The target was a bacterial methylated-DNA--protein-cysteine methyltransferase.

Target sequence: MIKYSMETICIQHYQSPCGDLILGSYGHQLCMCDWVHKERKEIIDMGLQKRLCSSYEIALSPVLKETIAQLDEYFSHKRETFDIPLLMAGTEFQQTVWGELLNIPYGTTISYATLARRIGNPKAVRAVARANGANPISILVPCHRVIGSDNTLTGYGGGLDKKEFLLRHEMSLPV

Starting minibinder sequence: MEYKERFKTSEEAEAAAREVREELREAGAPDAIIILNEEDDGTYLLKVRNPEVDENGRLLRLLQ

Predicted structure:
């Protein structure tokens, strides 16, 4: 059967209180929500295009429009959980780690060791940390809610300032 | 001092975490970090890092 997955990856920028994000969708699913980073942009873009066998198009897909609305609500303290279909493009191990992240409650954190235990591989803490940092869908797949075993903010792909902002945001009331 | 409380089930721990989060948010403690870890014995340990706590490790929401 010939694949009809010659869909483009629709992309859109989103301005958040703690930095700019680039959102990407493939079909009806969100596949990217990543911090705009001058040095990393080309590498991230190419990796996703190869995994999905697709190219980018600047467009506002229905799922991107909904994602923007839910991010607005999240940053306005009117939403704690997201209701967006996700396409977490990665290895099976990565998908297992990222899927477990979705179970971490808003305003709560777990250690990398606990995350490794939750995926049934308690000895794979370093591999789990690497998978957590490779998360292509920031915020909605809450990799910022995982901390070091010494309770420090370590290992965040968007930078520690973003991780600190998100954790403070989730602990804050609207001003 | 550090707030800690142990629970037998994930459901109990998550409910406690939500209550603690609301108390910390109302107290204006945005630097506090709620940590919910599964322990080797299958219990759940709820901790709060960098909170305002009393000498017994209880949250100071009711005390200020």

All structures and binding outcomes here were predicted by computer, not measured.

In trial 1, variant I33Q had far lower predicted affinity than the parent (the best design so far, here the starting one). I33, on binder strand 2, had rested against target T109 and L167, whereas the glutamine variant could not be placed reliably. A polar amide probably suited this partly hydrophobic patch poorly.

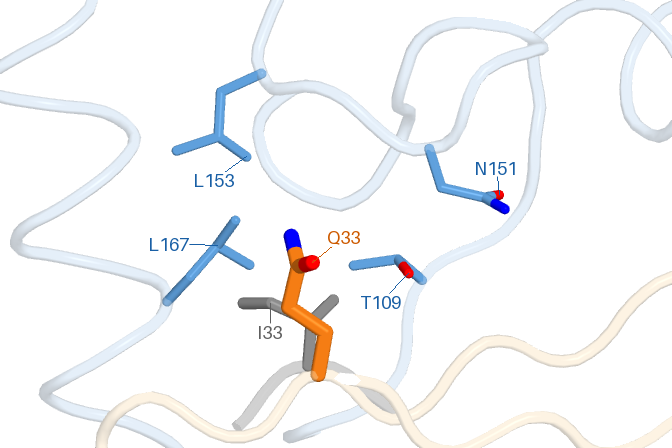
Binder mutation I33Q with target T109, N151, L153 and L167, showing the old side chain in gray, the new one in orange and target residues in blue. The close-ups each come from a single predicted structure, whose polar contacts are dashed; the text counts only contacts that most of the models share.

In trial 2, N37D was favorable for predicted binding, and the variant became the parent. At this strand 2 position, aspartate kept the hydrogen bonds to target S111, its backbone and T114. Binder E38 also gained packing against target T114 and a salt bridge to R118. The charge may have strengthened the existing hydrogen bonds, and the neighbor's new contacts may have helped.

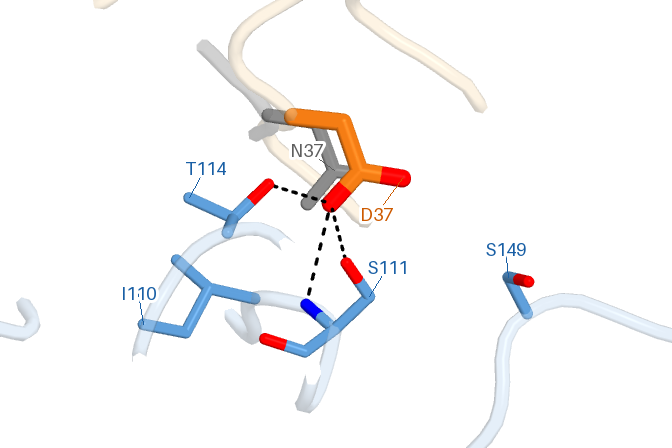
Binder mutation N37D with target I110, S111, T114 and S149.

For the binder carrying L36F in trial 3, modelled association was strongly disfavored relative to the parent. The backbone hydrogen bond from this strand 2 residue to target T109 survived, and the ring added contact with target I110. The contacts did not explain the loss, though the ring may have been too bulky beside the paired strands.

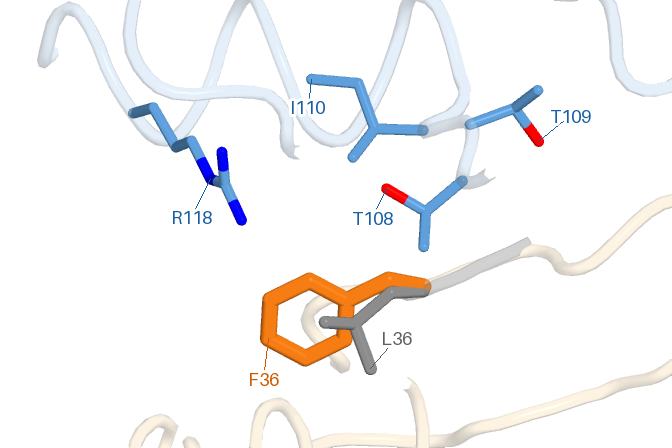
Binder mutation L36F with target T108, T109, I110 and R118.

As a result of P30V in trial 4, predicted affinity increased, and the mutation was carried forward. This binder loop position traded contact with target R168 for contact with S172. Removing proline's backbone constraint may have let the loop settle more comfortably on the target.

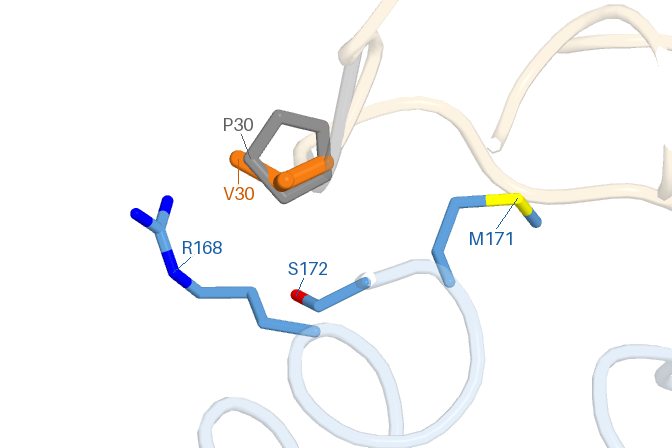
Binder mutation P30V with target R168, M171 and S172.

In trial 5, variant R49Q had computed affinity similar to the parent's and was not kept. Glutamine on binder strand 3 lay against target N151 as arginine had, suggesting that the positive charge contributed little.

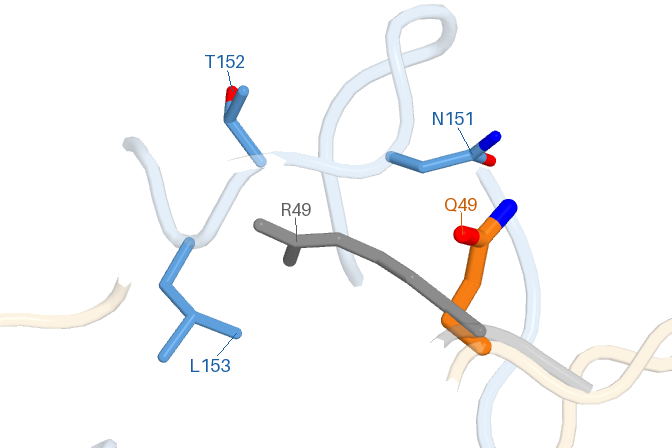
Binder mutation R49Q with target N151, T152 and L153.

In trial 6, D37P was highly unfavorable for predicted binding. Binder D37 had hydrogen-bonded to target S111 and T114, and with proline no dependable binding arrangement emerged. Proline lacks a polar side chain and a backbone NH, so it probably both removed those bonds and distorted strand 2.

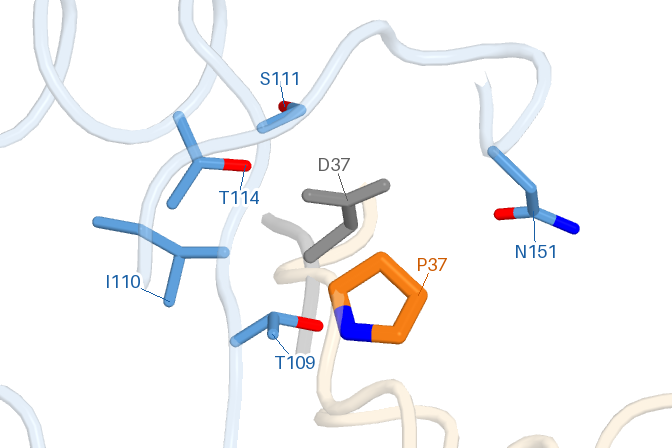
Binder mutation D37P with target T109, I110, S111, T114 and N151.

For the binder carrying I35E in trial 7, association was predicted to be much less favorable than for the parent. This strand 2 position still touched target I147, but now set a carboxylate against a hydrophobic side chain, probably at a cost in lost hydration. Binder E38 also lost its packing on target T114 and its salt bridge to R118, while gaining packing on R117.

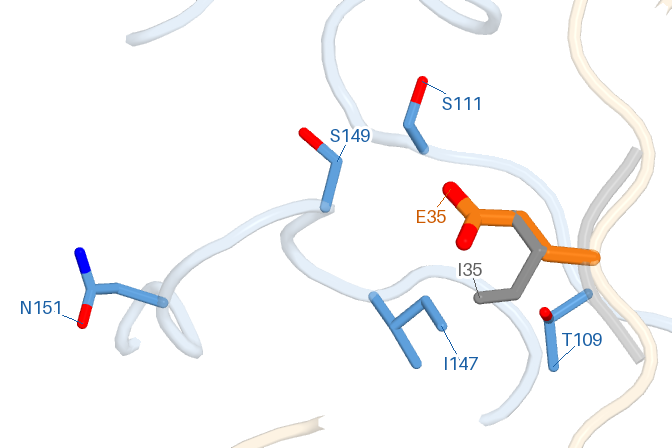
Binder mutation I35E with target T109, S111, I147, S149 and N151.

With R49N in trial 8, predicted affinity held, and the parent stayed. Arginine's packing against target N151 gave way to a hydrogen bond with that residue's backbone, apparently an even exchange.

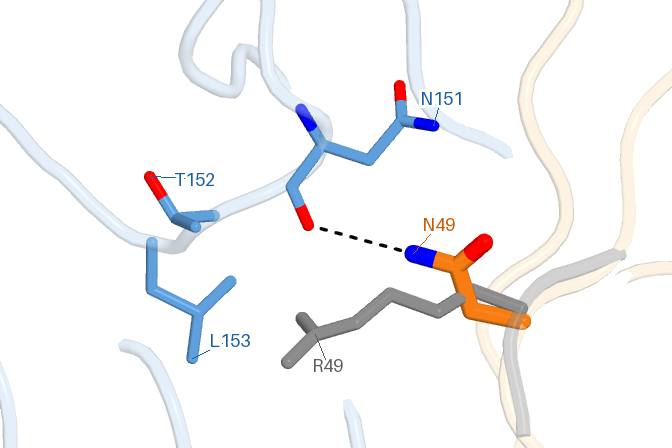
Binder mutation R49N with target N151, T152 and L153.

In trial 9, variant R21H had higher predicted affinity and became the parent. On binder helix 1, arginine had formed a salt bridge with target E80 and a hydrogen bond to the Y106 backbone. Histidine gave up both, kept the packing on target Y106, G107 and M171, and hydrogen-bonded to the E170 backbone. Binder L59 also gained contact with target E164. The compact ring may have fitted well enough to outweigh the lost charge pair.

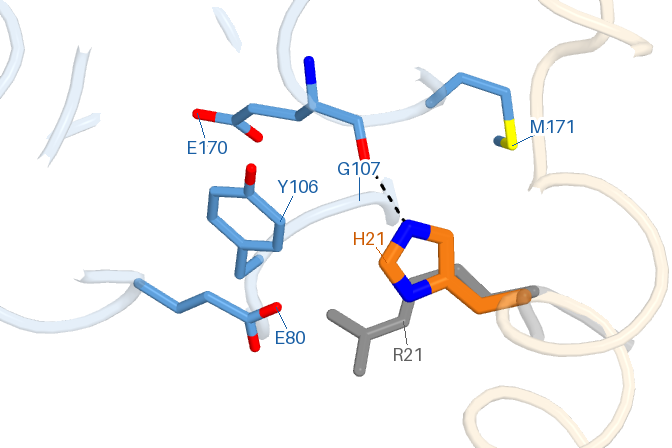
Binder mutation R21H with target E80, Y106, G107, E170 and M171.

In trial 10, E23R was neutral for modelled binding and was not adopted. Neither side chain at this helix 1 position made lasting contact with the target, which probably explained why reversing the charge mattered so little.

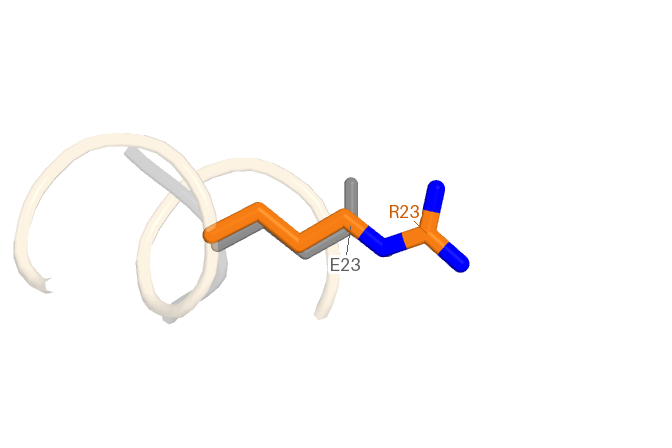
Binder mutation E23R, with no target residue near enough to show.

For the binder carrying A32Y in trial 11, predicted association was heavily disfavored relative to the parent. The loop alanine had only grazed target M171, yet the tyrosine variant had no trustworthy placement on the target. There was probably too little room for a large ring just ahead of strand 2.

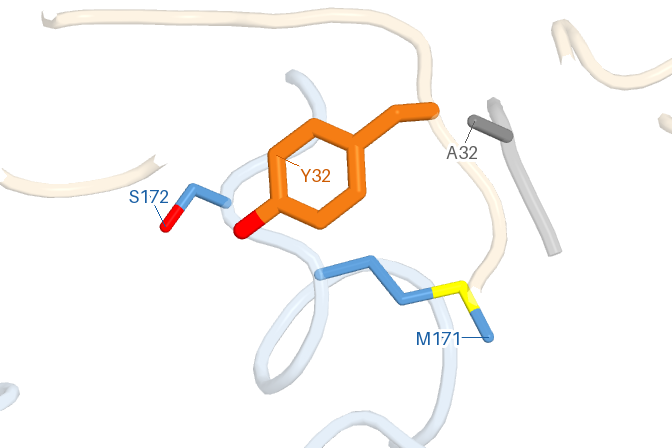
Binder mutation A32Y with target M171 and S172.

After D40E in trial 12, computed affinity held, and the parent was retained. The salt bridge from this binder loop to target R117 dwindled to a marginal contact, and binder L59 stopped packing against target E164. Neither interaction therefore seemed essential.

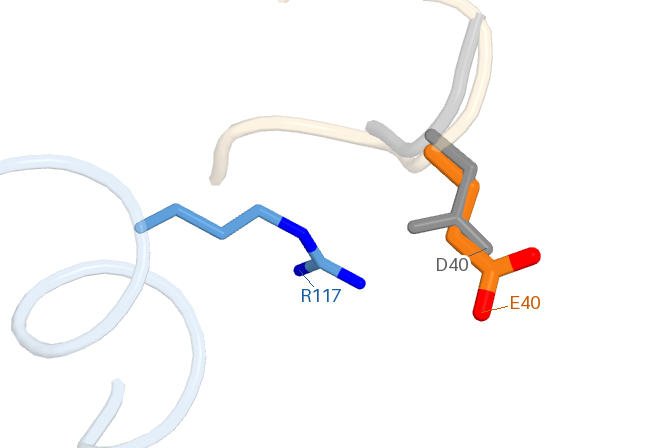
Binder mutation D40E with target R117.

In trial 13, variant R49A was similar to the parent in predicted affinity and was set aside. Alanine lost the contact with target N151 and made no other consistent one, suggesting that arginine's packing there had added little.

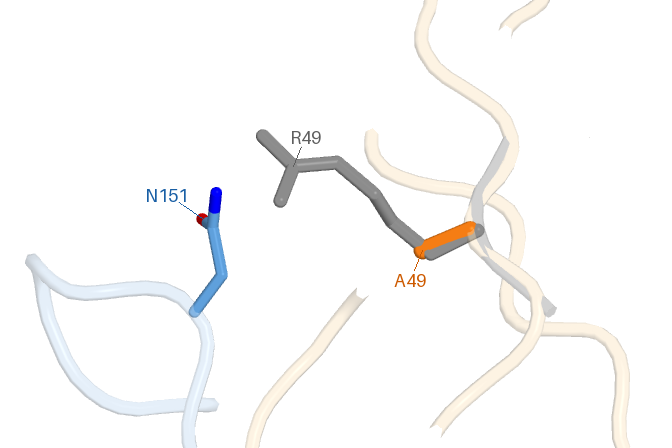
Binder mutation R49A with target N151.

In trial 14, R49H was neutral for predicted binding, so arginine stayed. Histidine lay against target N151 and added a hydrogen bond to it. As with glutamine, asparagine and alanine, the outcome appeared insensitive to how this position met the target.

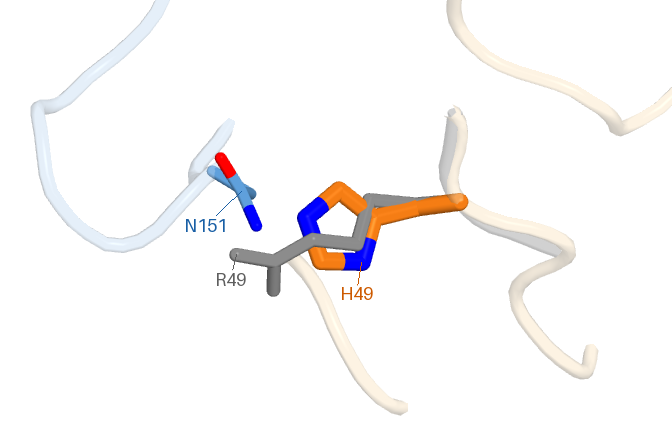
Binder mutation R49H with target N151.

For the binder carrying E38Q in trial 15, modelled association was on par with the parent, which was kept. Glutamine on strand 2 lost the salt bridge to target R118 and the packing on T114, but its backbone still hydrogen-bonded to target T114 and R117. The backbone bonds may have mattered more here, which also suggested that the earlier gain from N37D owed little to that salt bridge.

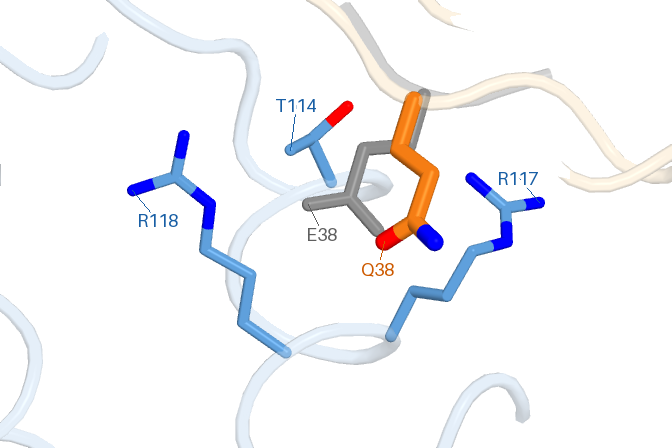
Binder mutation E38Q with target T114, R117 and R118.

Following L62R in trial 16, expected affinity held, and the mutation was dropped. This binder loop position had no persistent target contact before or after. Binder L59 again lost its packing against target E164 without evident cost.

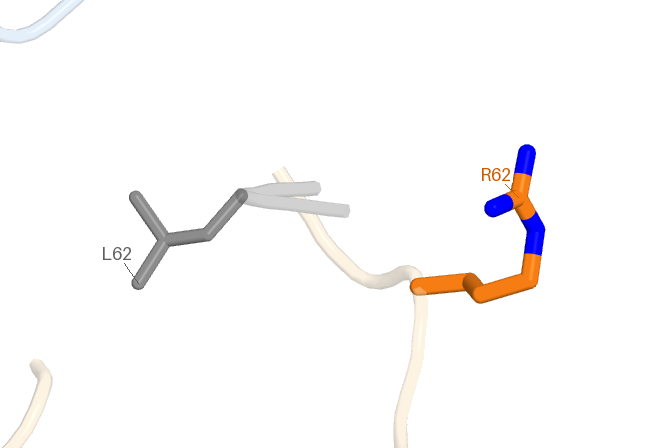
Binder mutation L62R, with the old binder overlaid on the new pose and no target residue close enough to draw.

In trial 17, variant R58V had predicted affinity similar to the parent's and was not carried forward. The loop arginine had only brushed target L160, D161 and E164, and valine made no stable contact. Target N151 gained packing from binder I35 and a hydrogen bond from binder K47. Binder E38 gained packing on target R117, while binder L59 lost it on target E164. These shifts were apparently minor or offset one another.

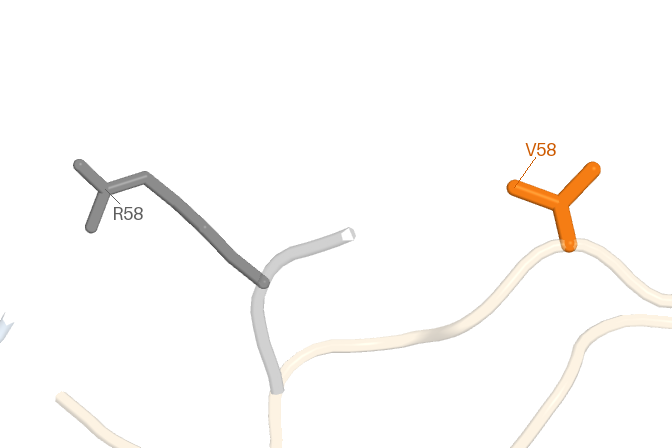
Binder mutation R58V, with the old binder overlaid on the new pose and no target residue close enough to draw.

In trial 18, R25E was unfavorable for predicted binding and was rejected. This helix 1 position still leaned on target M171 and L173, but its salt bridge with target E80 was replaced by negative charges lying close together. Repulsion in place of attraction was the likely cause.

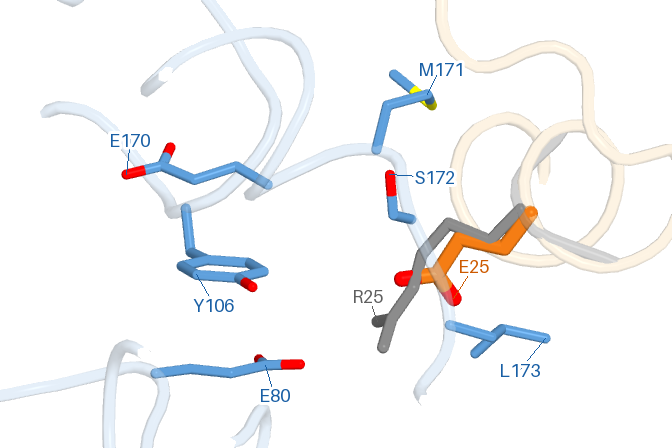
Binder mutation R25E with target E80, Y106, E170, M171, S172 and L173.

For the binder carrying I34Y in trial 19, computed association was far less favorable than for the parent. I34 had nestled against target T108 and M171 while its backbone paired strand 2 with target T109. With tyrosine, the complex could not be modelled with confidence, perhaps because the larger ring pushed the backbones apart.

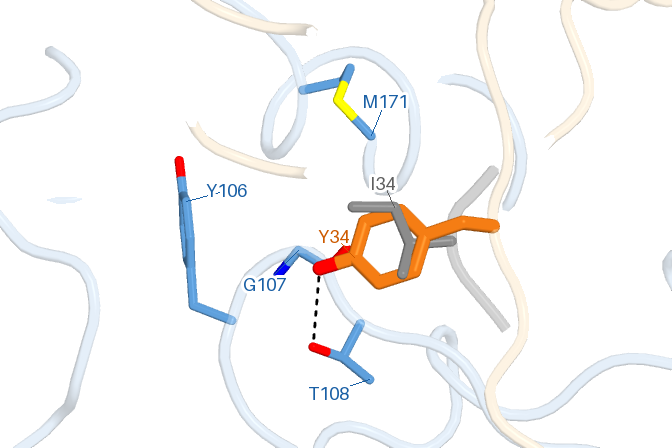
Binder mutation I34Y with target Y106, G107, T108 and M171.

The best design was the one from trial 9, carrying R21H, P30V and N37D. Its predicted binding was far better than that of the starting design, and its interface was modelled with confidence.

Final sequence: MEYKERFKTSEEAEAAAREVHEELREAGAVDAIIILDEEDDGTYLLKVRNPEVDENGRLLRLLQ

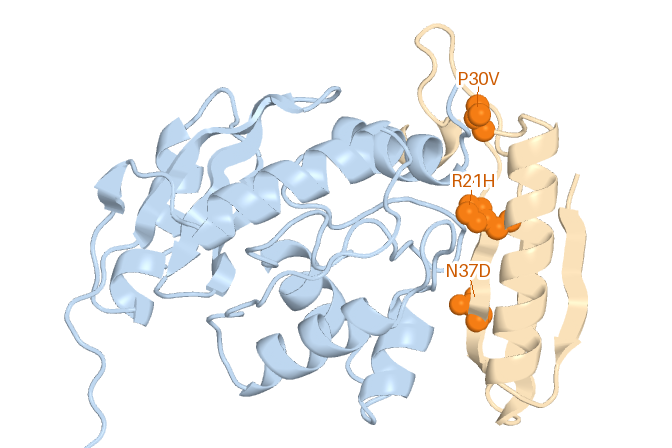
The whole final complex, with the target in pale blue, the binder in pale orange and the changed binder side chains H21, V30 and D37 as orange spheres.

Overall, the predictions favored a binder whose strand 2 paired with target T109 through the backbones of I34 and L36. Along that strand they preferred aliphatic side chains: I34 against target T108 and M171, I35 against target I147, and leucine over phenylalanine at 36. Isoleucine was also preferred to glutamine at 33, although its starting contacts were not evident in the final complex. At 37 they favored aspartate, hydrogen-bonded to target S111 and T114.

Around target M171, the predictions favored histidine at binder position 21, beside the untested L24, with a positive side chain at 25 to meet target E80 and valine over proline at 30. Binder D31 formed a salt bridge with target R168 but was never varied. Binder positions 23, 38, 40, 49, 58 and 62 tolerated the mutations tried without benefit. The changes predicted to harm binding were aromatic bulk at 32, 34 or 36, a polar amide at 33, a negative charge at 25 or 35, and proline at 37.